Substitutions in a minibinder against ATP synthase subunit delta

A lone histidine sat on a loop at one end of the site, beside a run of aromatic and aliphatic side chains on the target's helices. The target was ATP synthase subunit delta from Thermosediminibacteraceae, and the binder was a three-helix protein of 63 residues. All structures and binding effects here were inferred by computation, not observed.

Target sequence: MGAVGRVYAGALFSVAKETGKVEEFKDQLYLMRYAVKNSTAFRDFLHHPGIKRQEKKRVISDVFSGILAPEMMNFFGLVIDDGRQNFLDDIYREYMEFYRRYKDYRIARVITAVELTSDEEKDLKATLEKVFGKEVVLKKEVDPSIIGGMVVRIGFQVIDDSIKSRLEELRTIIEG

Starting binder: MSERRRRNGEAFDEQLTSDDPDVRAEAAKALDQFFESYLEALDSGDSDDAKEALRAFLRRLRR

Candidate 1 made L16V+E36W+Y38A+K51R in the starting binder, the initial working design. Binder L16 had rested on target Y34, F64 and I67, while Y38 lay against target F45 and V59 and hydrogen-bonded to E55. Binder E36 had grazed target A41, and K51 had no stable partner. Predicted affinity was much lower, and the binder could not be placed reliably. Shrinking L16 and Y38 probably removed useful packing, though neither was tested alone.

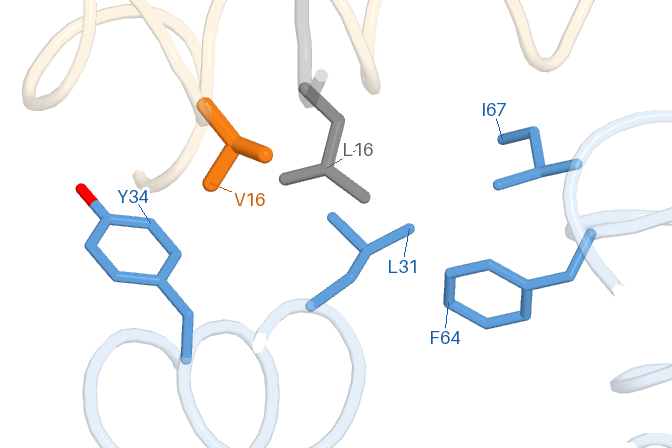
L16V with target L31, Y34, F64 and I67, showing the old side chain in gray, the new in orange and the target in blue. Only one of the repeated predictions is pictured each time, with dashes for its possible hydrogen bonds; the text follows the consensus of the predictions, so the two can differ.

Candidate 2 was F35L+R62A. Binder F35 had nestled among target A41, F42, F45 and V59, and R62 had hydrogen-bonded to the backbone of target D62 and V63. The pair gave far lower predicted affinity. No dependable complex emerged, so the cause could have been the missing ring, the missing hydrogen bonds or both.

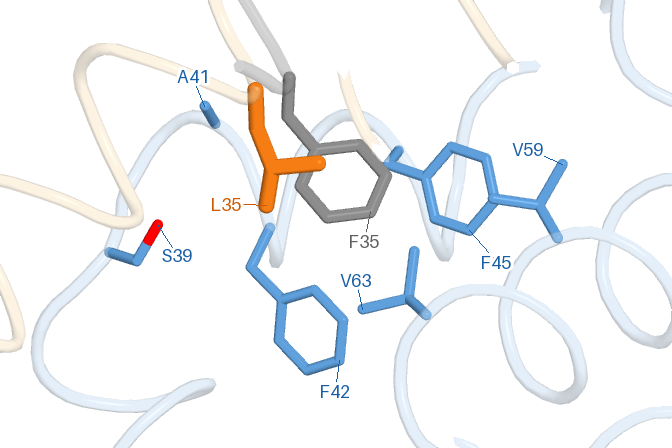
F35L beside target A41, F42, F45 and V59.

Candidate 3, Y38R+L54Y, replaced the tyrosine that met target F45, E55 and V59 and a leucine that touched target D62. Predicted affinity fell sharply, leaving the binding arrangement uncertain. Arginine could in principle pair with target E55, but it was probably a poor replacement for a ring on that largely nonpolar patch.

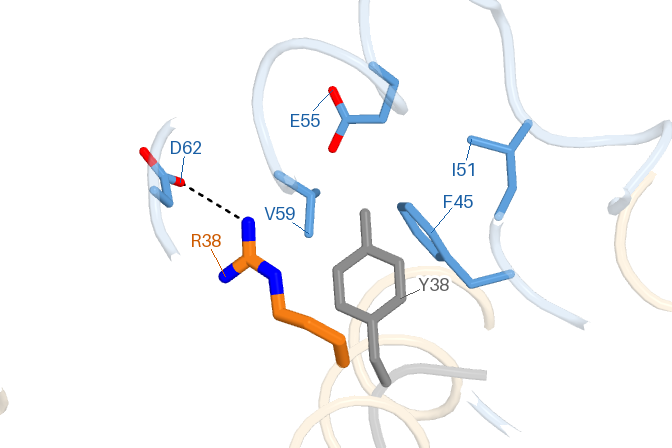
Y38R near target F45, I51, E55 and V59.

Candidate 4 carried A28S+D32E+D43H+L54K. Binder D32 had hydrogen-bonded to target S39 and the backbone of T40 and A41. Binder A28 had touched target N38, D43 had brushed target H48, and L54 had leaned on target D62. Predicted affinity was lower. In the binder, E32 kept the hydrogen bonds, but S28 made only glancing contact, H43 and K54 found no lasting partners, and L39 left target D44 and H48. Looser packing may have explained the decline.

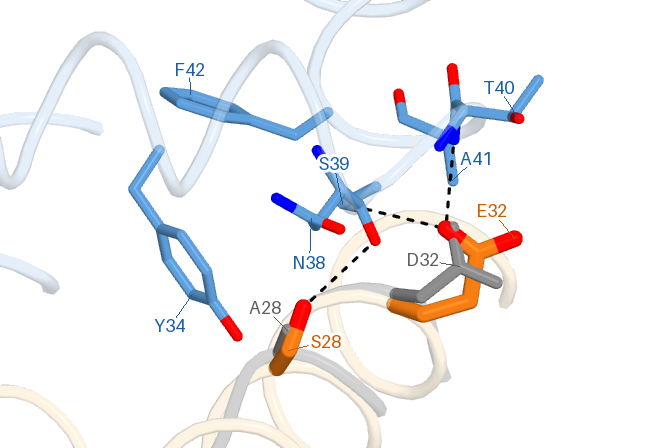
D32E+A28S with target Y34, N38, S39, T40 and A41.

In candidate 5, L16K+R24D+D32K+F35D, binder L16 and R24 had both touched target Y34, D32 had bonded to target S39 through A41, and F35 had met target F42 and F45. The result was much lower predicted affinity, with no credible placement. Putting charges on nonpolar surface was probably costly, and lysine could not accept hydrogen bonds as aspartate had.

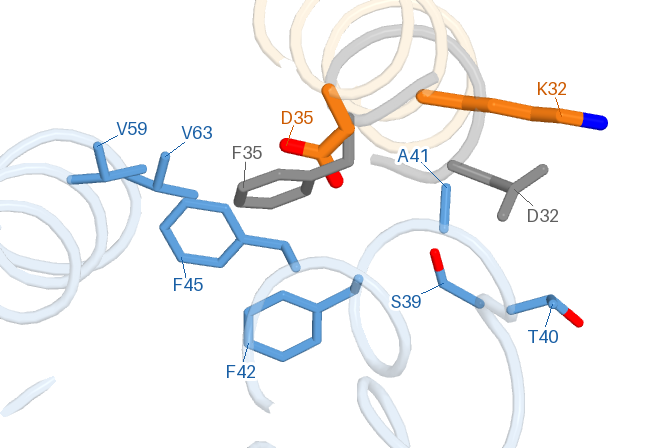
F35D+D32K laid onto the earlier design's pose, with target S39, T40, A41, F42 and F45.

Candidate 6 combined L16E+R24I+Y38Q+L42I. Binder L16 and R24 had lain against target Y34, Y38 against target F45 and V59, and L42 against target I51. Predicted affinity dropped a long way, and the modelled complex was unreliable. Polar replacements at 16 and 38 were plausible causes, but could not be separated from the rest.

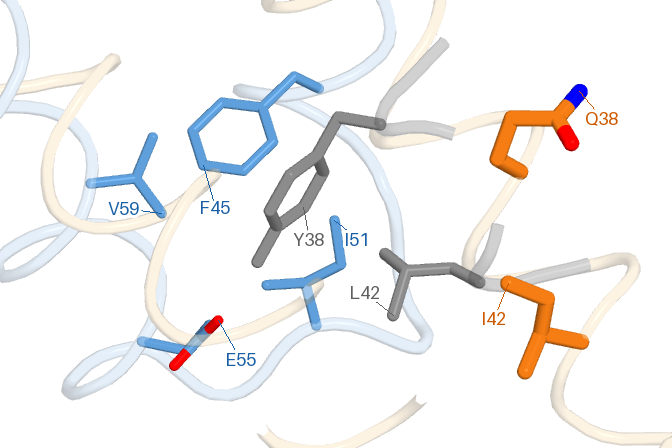
Y38Q+L42I laid onto the earlier design's pose, with target F45, I51, E55 and V59.

Candidate 7 was L31N+F35I. Binder L31 had contacted target A35, F42 and F64, sharing F42 with binder F35 one turn away. This candidate had far lower predicted affinity and no trustworthy pose. A polar amide likely suited those phenylalanines poorly, and branched isoleucine may have fitted awkwardly. The starting binder remained the working design.

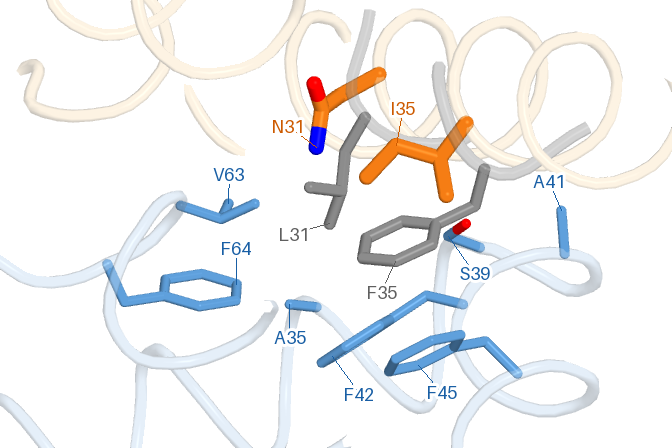
F35I+L31N laid onto the earlier design's pose, with target A35, F42, F45 and F64.

Candidate 8 made a single substitution, L42V, where binder helix 2 met target I51. Predicted affinity was higher, and this became the working design. Valine still reached I51, while hydrogen bonds appeared from binder D43 to target H48 and from binder R62 to target S65. The shorter side chain may have let the helix settle against the histidine's loop.

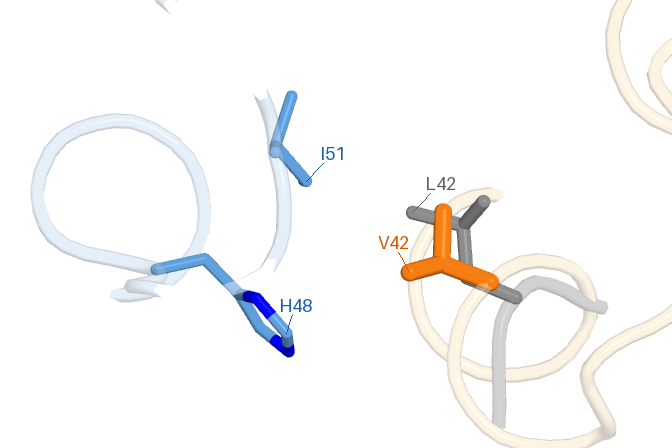
L42V beside target H48 and I51.

Candidate 9 introduced A28I+E36K+K51R+L58F. Binder A28 had touched target N38, E36 and K51 had skimmed target A41 and E55 respectively, and L58 had rested on target D62 and V63. Predicted affinity rose, and all four were carried forward. Binder I28 spread across target Y34, A35 and N38, and R51 formed a salt bridge with target E55. Binder K36 lay against target A41, and F58 against target V63. Broader packing and the charge pair probably outweighed contacts lost elsewhere, although no one substitution could be credited.

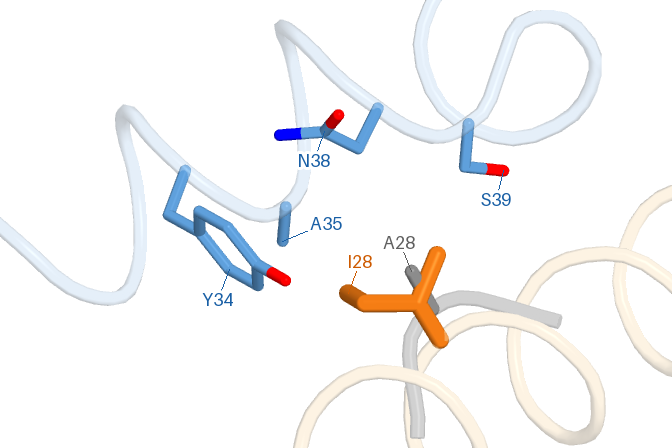
A28I with target Y34, A35, N38 and S39.

Candidate 10, D49G, altered a binder helix 3 residue with no persistent target contact. Predicted affinity came out lower. Glycine made no contact either, but the salt bridge from binder R51 to target E55 disappeared. Glycine's flexibility may have loosened the helix that positioned that arginine.

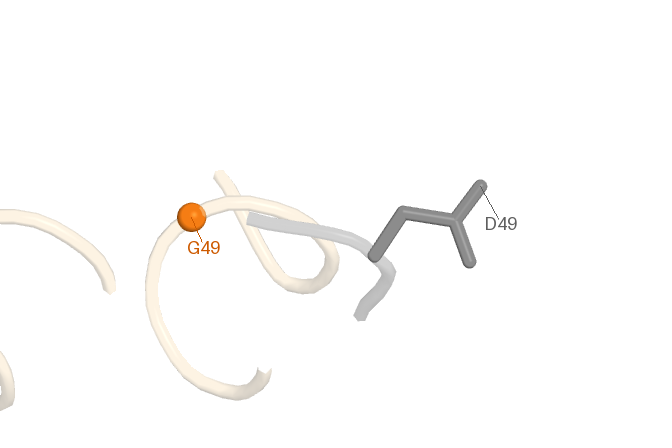
D49G, with the old binder laid onto the new pose and no target residue close enough to draw.

Candidate 11 paired V23A+F35L. Binder V23 had no regular target partner, whereas F35 had touched target A41, F42, F45 and V59. Higher predicted affinity made this the working design. Binder A23 stayed off the interface, L35 kept the ring's partners except V59, and R62 gained hydrogen bonds to target S65. The ring thus seemed dispensable here. That cast suspicion on R62A in candidate 2, although the surrounding sequence had also changed.

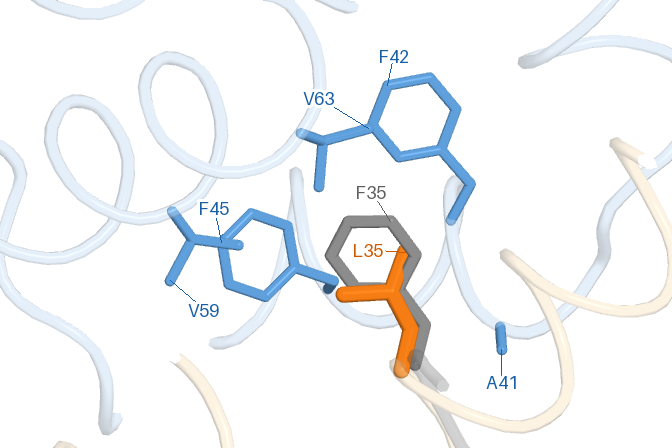
F35L among target A41, F42, F45, V59 and V63.

Candidate 13's forerunner in order, candidate 12, was G9S, at a binder loop position with no stable target contact. Predicted affinity was essentially unchanged. Serine likewise found no partner, and the working design kept glycine.

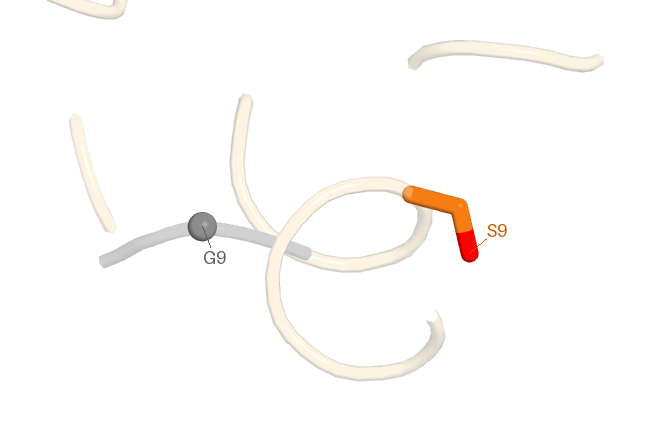
G9S, with the old binder laid onto the new pose and no target residue in drawing range.

Candidate 13 was Y38F+R55N. Binder Y38 had hydrogen-bonded to target E55. Binder R55 had touched target V59 and formed a salt bridge with D62, while lying near the target's like-charged R58. Predicted affinity was lower. Binder F38 preserved the ring's packing without the hydrogen bond, and N55 only hydrogen-bonded to target D62. Weaker pairing with the target's acidic residues apparently outweighed any relief from repulsion.

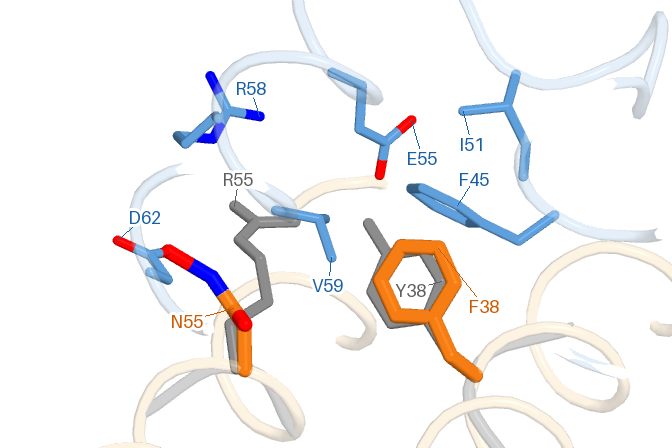
Y38F+R55N with target F45, E55, R58, V59 and D62.

Candidate 14 made D13N+I28V. Binder D13 had met target I67, and I28 had covered target Y34, A35, N38 and S39. The pair lowered predicted affinity. Binder N13 still touched target I67, but V28 no longer reached target A35. The shorter side chain may have underfilled that spot, though losing the charge at 13 could also have mattered.

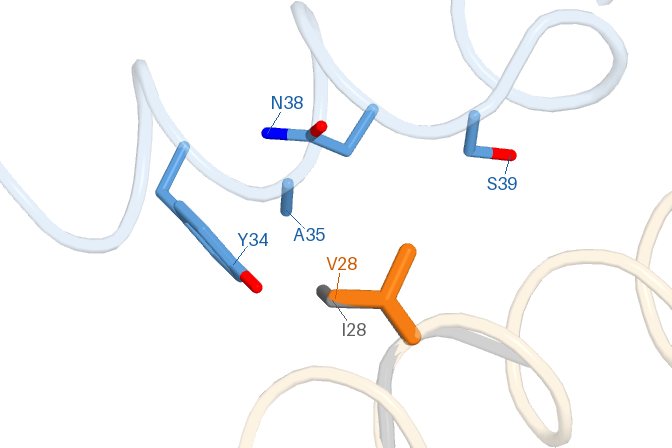
I28V beside target Y34, A35, N38 and S39.

In candidate 15, L31F+V42L, binder L31 had rested on target V63 and V42 on target I51. Predicted affinity declined. Yet binder F31 additionally reached target F42 and F64, and L42 reached target H48, so packing contacts did not explain the result. Undoing the favorable L42V was a plausible cause, and binder R62 also lost its bond to the backbone of target S65.

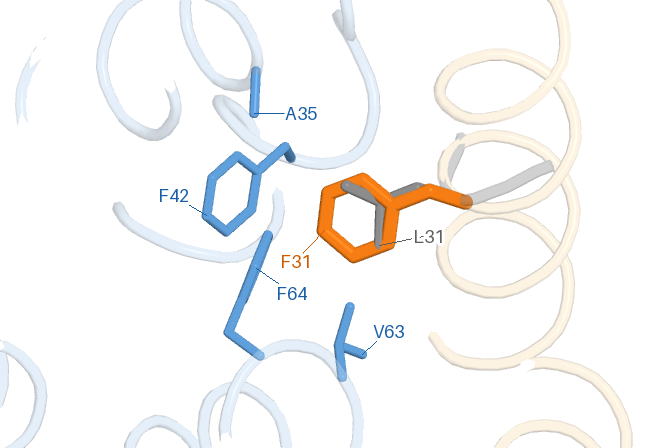
L31F with target A35, F42, V63 and F64.

Candidate 16, R5A, trimmed a binder loop residue that had no lasting contact with the target. Predicted affinity stayed about level. Alanine also remained clear of the interface, and the substitution was not kept.

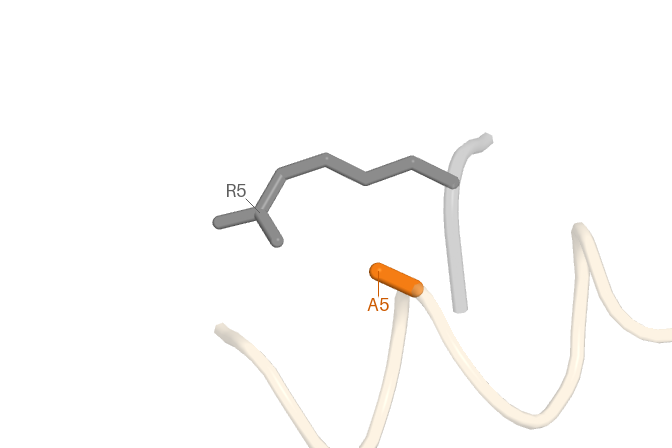
R5A, with the old binder laid onto the new pose and no target residue near enough to show.

The best design overall was candidate 11, carrying V23A+A28I+F35L+E36K+L42V+K51R+L58F. Its interface was modelled with confidence, and its predicted affinity was much higher than the starting binder's.

Final binder: MSERRRRNGEAFDEQLTSDDPDARAEAIKALDQFLKSYLEAVDSGDSDDAREALRAFFRRLRR

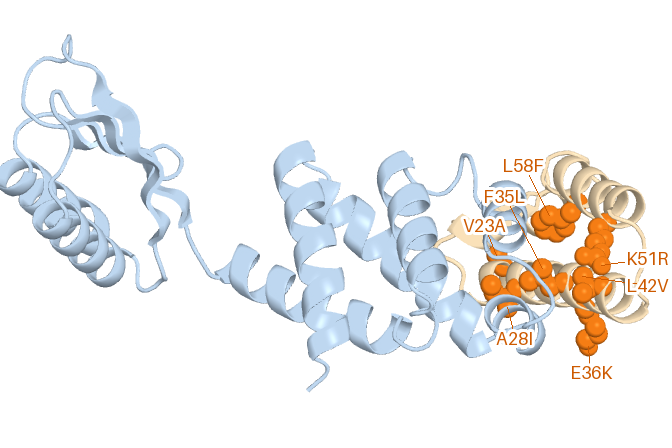
The final complex, with the target in pale blue, the binder in pale orange and side chains that differ from the start as orange spheres.

The predictions favored a mostly nonpolar face on binder helix 2, with side chains sized to fit. Isoleucine at 28 covered target Y34 through S39, leucine at 31 met target V63, leucines at 35 and 39 shared target A41 and F45, and a compact valine at 42 met target I51. Tyrosine at 38 offered both a ring for target F45 and V59 and a hydroxyl for E55. Binder L16 and F58 added packing from the other helices.

Around that face, the predictions favored aspartates at binder 32 and 43, for target S39 through A41 and for H48, and arginines at 51, 55, 59 and 62, for target E55, D62 and the nearby backbone. They disfavored candidates with charged or polar replacements at binder 16, 31 or 35, anything tried in place of Y38, added bulk at 31 and 42 together, or glycine at 49. Most of these preferences came from grouped substitutions, and among the gains only L42V was tested alone.